# Fitting a nanobody to the helices of HmoA

How do you grip a surface that is both oily and charged? This helical site on HmoA, a heme-degrading monooxygenase from Actinomycetes, mixes hydrophobic side chains with glutamates and arginines. A binder has to cover the first kind without stripping the others of water and leaving them unpaired.

The target sequence: MYVAMFWAKVRPEWQNEEYASIGMRMFERASSMPGFVALHKFDVPDGRELAIAYFETAEAMDAWYHDPEHRAVQVLGRQEILEDYTIEILEMTRSYTKSSSTFTHTDEEQRAADRVVGEARAS

The starting nanobody (VHH): EVQLVESGGGLVQPGGSLRLSCAASGFISNIRFTGWFRQAPGQEREFVALIVFRTDTTDYEDSAKGRFTISRDNAKNTVYLQMNSLKPEDTGVYFCAAFVFNRAVVKTSMYWGQGTQVTVSS

Co-folded model of the target and the binder:
């Protein structure tokens, strides 16, 4: 599982319905890509926007980043929409929920995962 | 709806030049930017150049910088790609694309032309 974290500071003149519609178009494109798992978007308290995209494989994520419509939006983002941005690419090494019935874990692995989930919710 | 028609492709020798045209028709007042993309056989469609209509700001893929120039003629509703110092690696089908925002329905869409073949060969 590969995860892309996109931290963005949108220029004030782009904080509008046009930008929102671009975001909706990109979600539509991403959700139709082979190997797409999920995309979540958040307003960060410091005024930034955070998008988190999940893909099954590195190849699926690369295909998304090379999608022609997404590539054009990335260029527009760099030139016009965004004051600043950071992209973080992560490989997920483990994942489970409050119920671990779908995974086989050691007790230590389960305790570590519970701490991570608890900390993320408390943030 | 927006329709895009590319023209100006052809066969050219390495070091040569071509000028591609992208004529737009339909609801063209809603176009926010127009770009050029290319696709070599067996390859994904890749970004080449883009022009933002509000500011005439341009951007280029690294391999196109210094060789290609995107421009527009608003009176003719046409965007051009001047391609100089062409290399065999530039061979492919060149597509024009327009990014359109329809304010009445708050919807963004991307429209594509049919493509024009560019072949750079000795």
């Amino acid at each position: 599982m590969y995860v892309a974290m996109f931290w963005a500071k949108v220029r004030p003149e782009w904080q509008n319905e046009e930008y929102a519609s671009i975001g909706m178009r990109m979600f539509e494109r991403a959700s139709s890509m082979p190997g797409f798992v999920a995309l979540h978007k958040f307003d960060v308290p410091d005024g930034r926007e955070l998008a988190i995209a999940y893909f099954e494989t590195a190849e699926a994520m690369d295909a998304w980043y090379h999608d022609p419509e997404h590539r054009a939006v990335q260029v527009l983002g760099r030139q016009e929409i965004l004051e600043d941005y950071t992209i973080e690419i992560l490989e997920m090494t483990r994942s489970y929920t409050k119920s671990s019935s779908t995974f086989t874990h050691t007790d230590e692995e389960q305790r570590a995962a519970d701490r991570v989930v608890g900390e993320a919710r408390a943030s | 709806e927006v329709q895009l028609v590319e023209s100006g492709g052809g066969l050219v020798q390495p070091g040569g030049s071509l000028r591609l045209s992208c004529a737009a028709s339909g609801f063209i007042s809603n176009i926010r930017f127009t770009g050029w993309f290319r696709q070599a056989p067996g390859q994904e469609r890749e970004f080449v150049a883009l022009i933002v209509f509000r500011t005439d700001t341009t951007d280029y893929e690294d391999s196109a910088k210094g060789r290609f120039t995107i421009s527009r003629d608003n009176a003719k509703n046409t965007v051009y790609l001047q391609m100089n110092s062409l290399k065999p690696e530039d061979t492919g089908v060149y597509f024009c694309a327009a990014f359109v925002f329809n304010r009445a329905v708050v919807k963004t869409s991307m429209y594509w032309g049919q493509g024009t073949q560019v072949t750079v060969s000795s």

Every structure and binding effect here is a computational prediction, with no experimental measurement behind it. Residues are numbered sequentially along each chain, not by an antibody scheme.

At the outset, the nanobody's CDR3 loop lies against target residues E17 to R25, while its CDR2 loop and framework meet the stretch from P68 to E80. CDR1 reaches both. A script chooses the mutations, and each candidate is built on and compared with the working design, the best so far. All mutations are in the binder.

## 1. What does T55→I do in CDR2?

Prediction: Binding is expected to stay about the same. Threonine hydrogen-bonds to target E80, whereas isoleucine has no hydroxyl and only grazes it. A salt bridge from binder E61 to target R71 also disappears, so neither link seems essential. The starting sequence remains the working design.

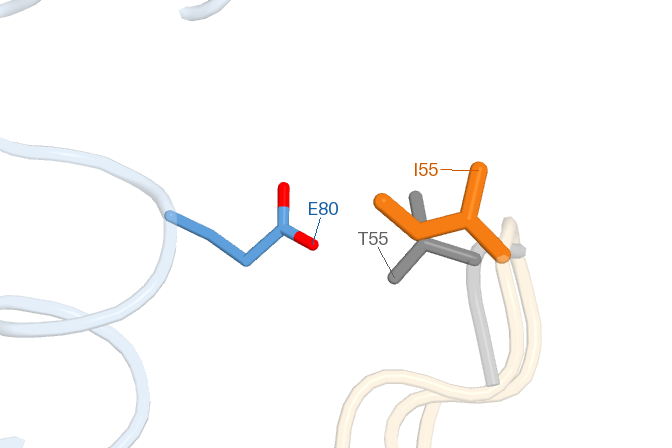
T55→I beside target E80, with the old side chain in gray, the new in orange and the target in blue. Throughout, dashed lines are the polar contacts of just the one model drawn; the discussion ignores those that don't recur across predictions.

## 2. How does K107→W fare in CDR3?

Prediction: Predicted binding is weaker. Lysine only brushes target S21, and the bulky tryptophan finds no lasting partner. Binder E61 again loses its bridge to target R71, but that was tolerated in candidate 1, so the contacts leave this result unexplained. K107 stays.

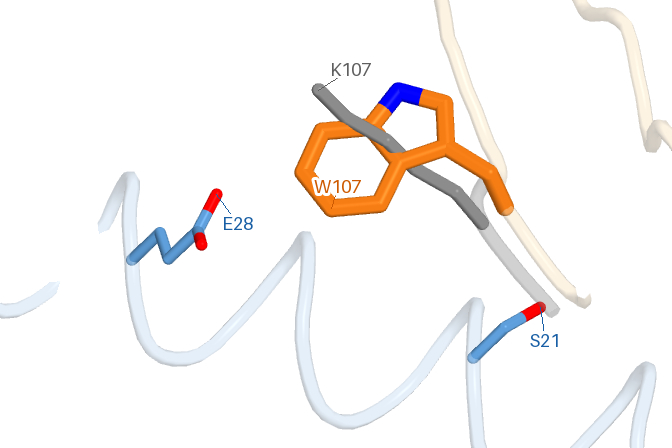
K107→W with target S21 and E28.

## 3. What happens with V52→N and K107→L?

Prediction: The pair is predicted to impair binding. In CDR2, valine rests against target L76 and E80, but neither the new asparagine nor the leucine at 107 holds a steady contact. Nearby packing shifts too, with binder F33 leaving target A72 and binder F99 trading target I22 for A72. A polar amide may be a poor neighbor for L76, though either mutation could be responsible. Both are dropped.

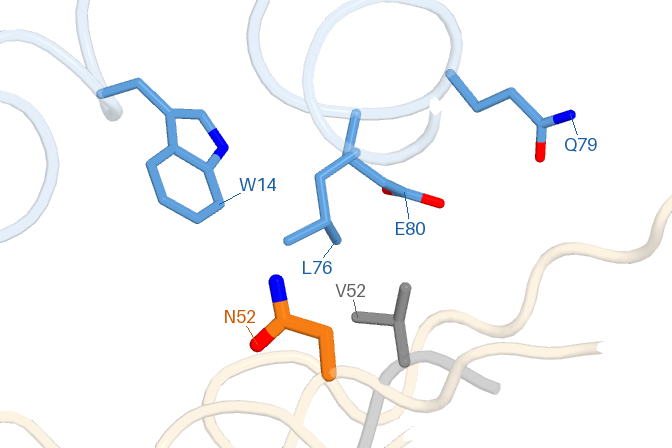
V52→N with target W14, L76, Q79 and E80.

## 4. What follows from F33→Y in CDR1?

Prediction: Predicted affinity is essentially unchanged. Phenylalanine covers target A72 and L76, and tyrosine keeps only L76. Binder F99 shifts from target I22 to A72, while binder T57 gains a hydrogen bond to target E80. These exchanges may cancel out, and F33 is retained.

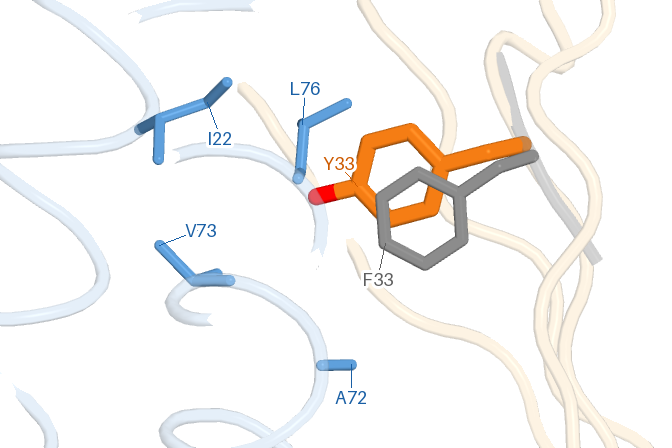
F33→Y with target I22, A72, V73 and L76.

## 5. How do F101→Y and T108→S affect CDR3?

Prediction: Together they give a predicted gain in binding. Tyrosine lies against target E18 and S21, as phenylalanine did. Serine preserves threonine's hydrogen bond to target S21 and its contact with I22, but no longer reaches R25.

No new contact explains the gain. A hydroxyl-bearing ring may suit these polar surroundings, or the smaller serine may fit more easily. Both mutations enter the working design.

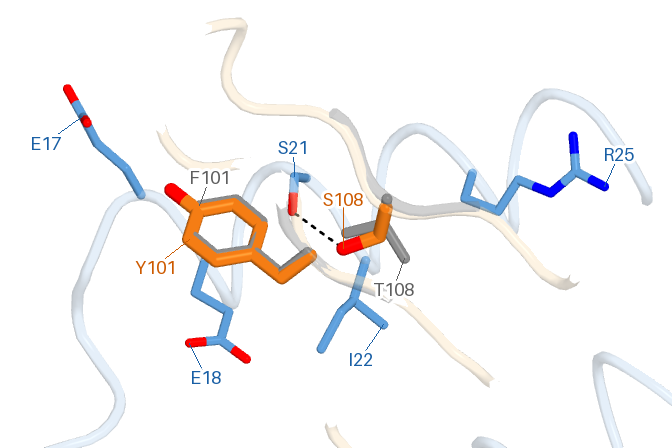
F101→Y and T108→S with target E17, E18, S21, I22 and R25.

## 6. What about Y101→N and V106→N?

Prediction: Predicted binding is much weaker. N101 still touches target E18 and now hydrogen-bonds to S21, while N106 meets target E17 as valine did. The partners survive, so the cost may lie in exchanging a broad ring and a nonpolar branch for small amides that are harder to pull from water. Neither is kept.

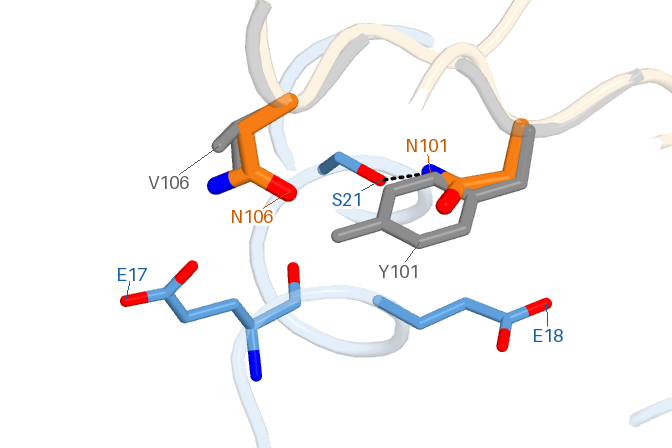
Y101→N and V106→N with target E17, E18 and S21.

## 7. How does F33→Y combine with Y101→F?

Prediction: Predicted affinity is lower. Y33 keeps target L76 and exchanges A72 for W14. F101 keeps target E18 and S21 and adds E17, while binder F47 loses target R71. Since F33→Y was neutral earlier, the result hints that the hydroxyl at 101 is useful, although this pairing cannot prove it. The working design stands.

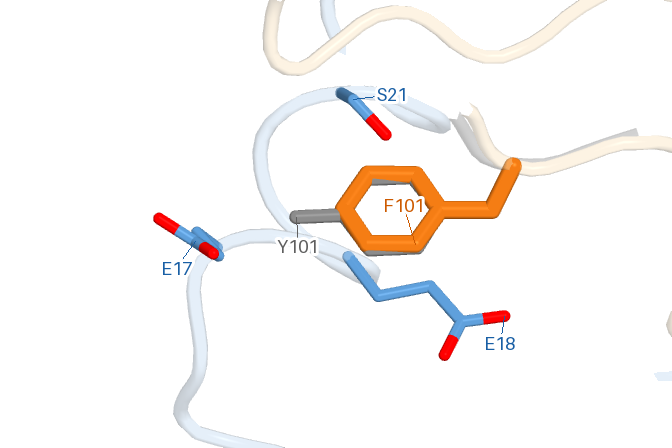
Y101→F with target E17, E18 and S21.

## 8. What does Y101→R do?

Prediction: A large loss of binding is predicted. Tyrosine sat against target E18 and S21, but with arginine the complex has no reliable modelled arrangement, so new contacts cannot be described. A positive charge near glutamates is apparently no substitute for the ring, and Y101 stays.

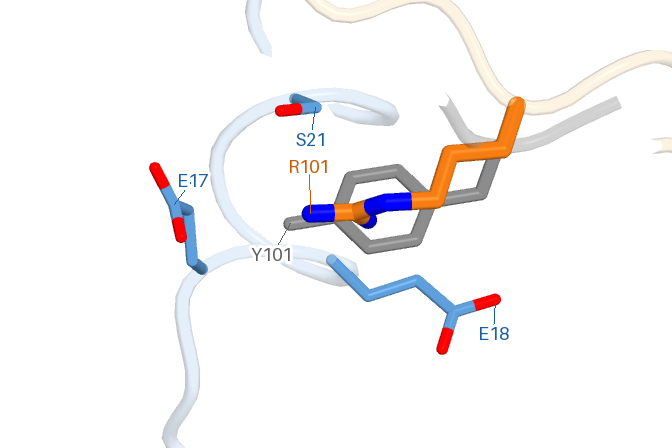
Y101→R with target E17, E18 and S21.

## 9. How does F99→I play out in CDR3?

Prediction: This mutation is predicted to impair binding severely. Phenylalanine spans target I22 and V73, linking the two helical stretches, whereas isoleucine only skims V73. An added contact between binder D59 and target Q79 does not compensate. Both side chains are hydrophobic, so reach and shape probably make the difference. F99 is kept.

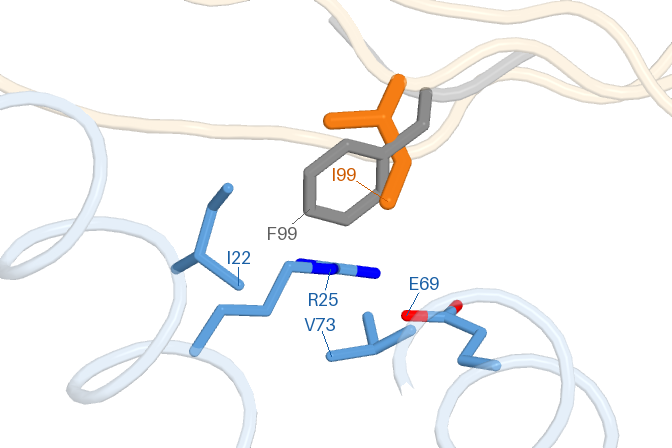
F99→I with target I22, R25, E69 and V73.

## 10. What comes of T58→H and Y101→D?

Prediction: Predicted affinity is far lower. T58 in CDR2 had only a glancing contact with target Q79, and the mutated binder cannot be placed with confidence. Aspartate at 101 removes the ring and would bring negative charge toward target E17 and E18. That is a plausible cause, though histidine may contribute. Both are discarded.

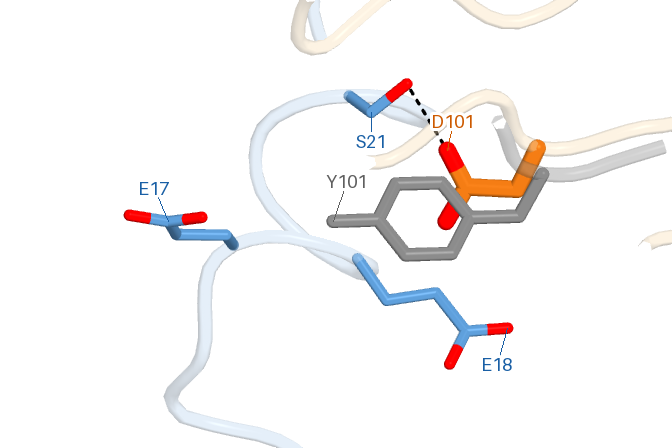
Y101→D with target E17, E18 and S21.

## 11. What do V106→Y and K107→N change?

Prediction: The outcome is a predicted loss of binding. Tyrosine takes over valine's contact with target E17, and asparagine, like lysine, hardly meets S21, so the contacts offer no clear explanation. Every replacement of K107 so far removes a positive charge near an acidic stretch, which might matter at a distance. The pair is set aside.

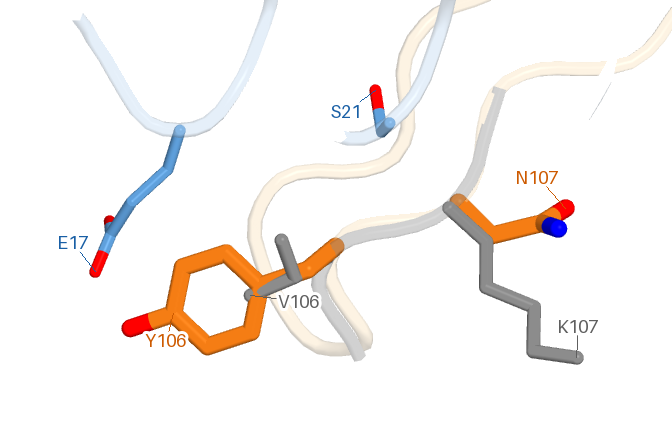
V106→Y and K107→N with target E17 and S21.

## 12. How do V52→R and D59→Q affect CDR2?

Prediction: Predicted binding is weaker with this pair. Arginine retains valine's contacts with target L76 and E80 and adds a salt bridge to E80. Glutamine stays against target V75 but, being neutral, loses aspartate's bridge to R78. The new ion pair may not repay the old one, or a charge may sit poorly beside L76. Neither mutation is carried forward.

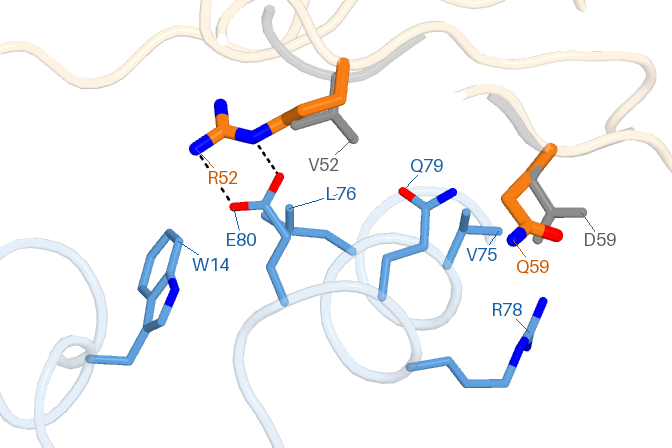
V52→R and D59→Q with target W14, V75, L76, R78, Q79 and E80.

## 13. What happens when T55→I comes with T57→S?

Prediction: The combination is predicted to improve binding. Position 55 gives up its hydrogen bond to target E80 and has no stable partner, while serine hydrogen-bonds to target Q79, which threonine simply leaned against. Binder D59 gains a salt bridge to target R71, and binder F33 and R54 settle against target V73 and E80, respectively. Framework F47 and W112 lose touch with target V75 and P68.

The earlier neutrality of T55→I points toward serine or the combination, but T57→S is not tested alone. Both join the working design.

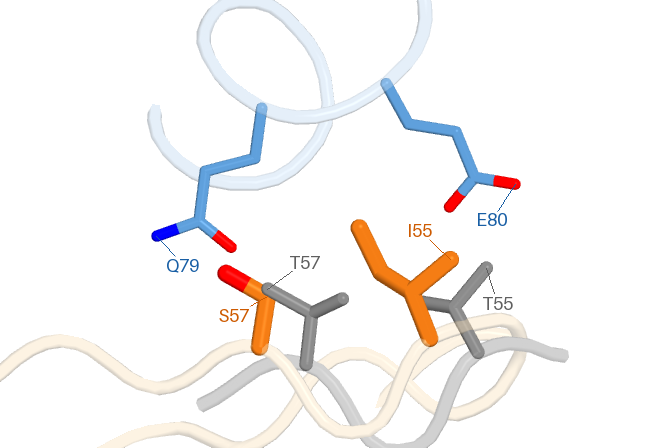
T55→I and T57→S with target Q79 and E80.

## 14. What is the effect of V52→L?

Prediction: Predicted affinity is higher. Leucine keeps valine's contact with target L76 and meets Q79 in place of E80, while binder I55 now rests against E80. The extra carbon probably fills this space better without introducing a polar group. L52 is carried forward.

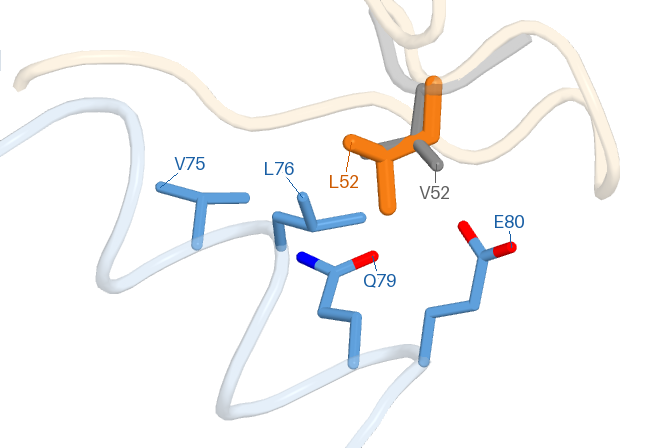
V52→L with target V75, L76, Q79 and E80.

## 15. How do L52→N and R54→L fare?

Prediction: Predicted binding is far weaker. Asparagine hydrogen-bonds to target Q79 but abandons L76. Leucine at 54 touches target W14 and E80, yet cannot reproduce arginine's salt bridge to E80. Binder F33, F37 and I55 also lose contacts. Giving up both hydrophobic cover and an ion pair probably explains the drop, though their shares cannot be separated. Both mutations are dropped.

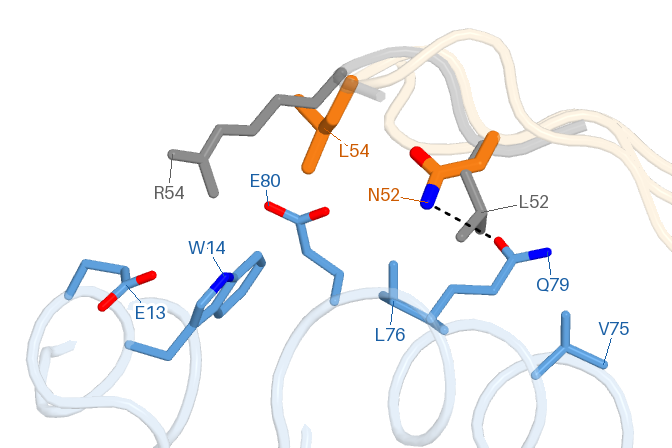
L52→N and R54→L with target E13, W14, V75, L76, Q79 and E80.

## The resulting design

Candidate 14 is the best overall. It carries V52→L, T55→I, T57→S, F101→Y and T108→S, and its predicted binding is much stronger than that of the starting nanobody.

The final sequence: EVQLVESGGGLVQPGGSLRLSCAASGFISNIRFTGWFRQAPGQEREFVALILFRIDSTDYEDSAKGRFTISRDNAKNTVYLQMNSLKPEDTGVYFCAAFVYNRAVVKSSMYWGQGTQVTVSS

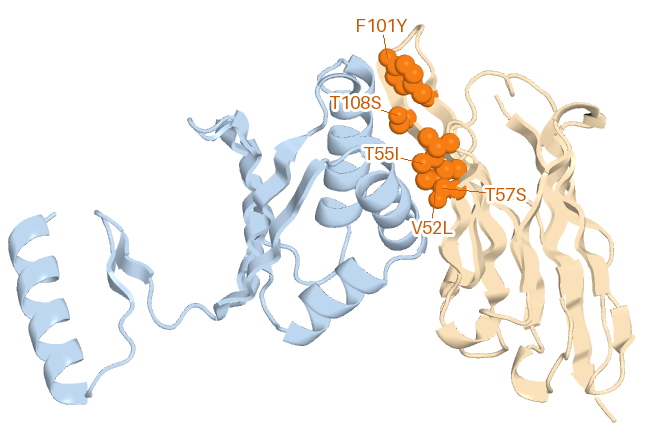
The final complex, with the target in pale blue, the binder in pale orange and side chains that differ from the start as orange spheres.

## What this target wants from a binder

In CDR3, the predictions favor aromatic rings: phenylalanine at 99 to span target I22, V73 and L76, and tyrosine at 101 against target E18 and S21. Nearby, a small hydroxyl side chain at 108 hydrogen-bonds to S21.

In CDR2, they favor a hydrophobic residue at 52 beside target L76, with leucine ahead of valine. I55 and S57 are favored as a pair along target Q79 and E80. The best design also keeps its charges matched, with binder R54 facing target E80, binder D59 facing target R71 and R78, and CDR1's R32 facing target E18, although no candidate isolates these bridges. Binder F33, F37 and L50 add hydrophobic cover around target A72.

The predictions argue against removing the rings at 99 and 101. More tentatively, since most of the evidence comes from paired mutations, they discourage polar or charged residues at 52 and replacement of R54, D59, V106 or K107. A new hydrogen bond or salt bridge is no guarantee of a predicted gain when existing packing or charge pairing is lost along the way.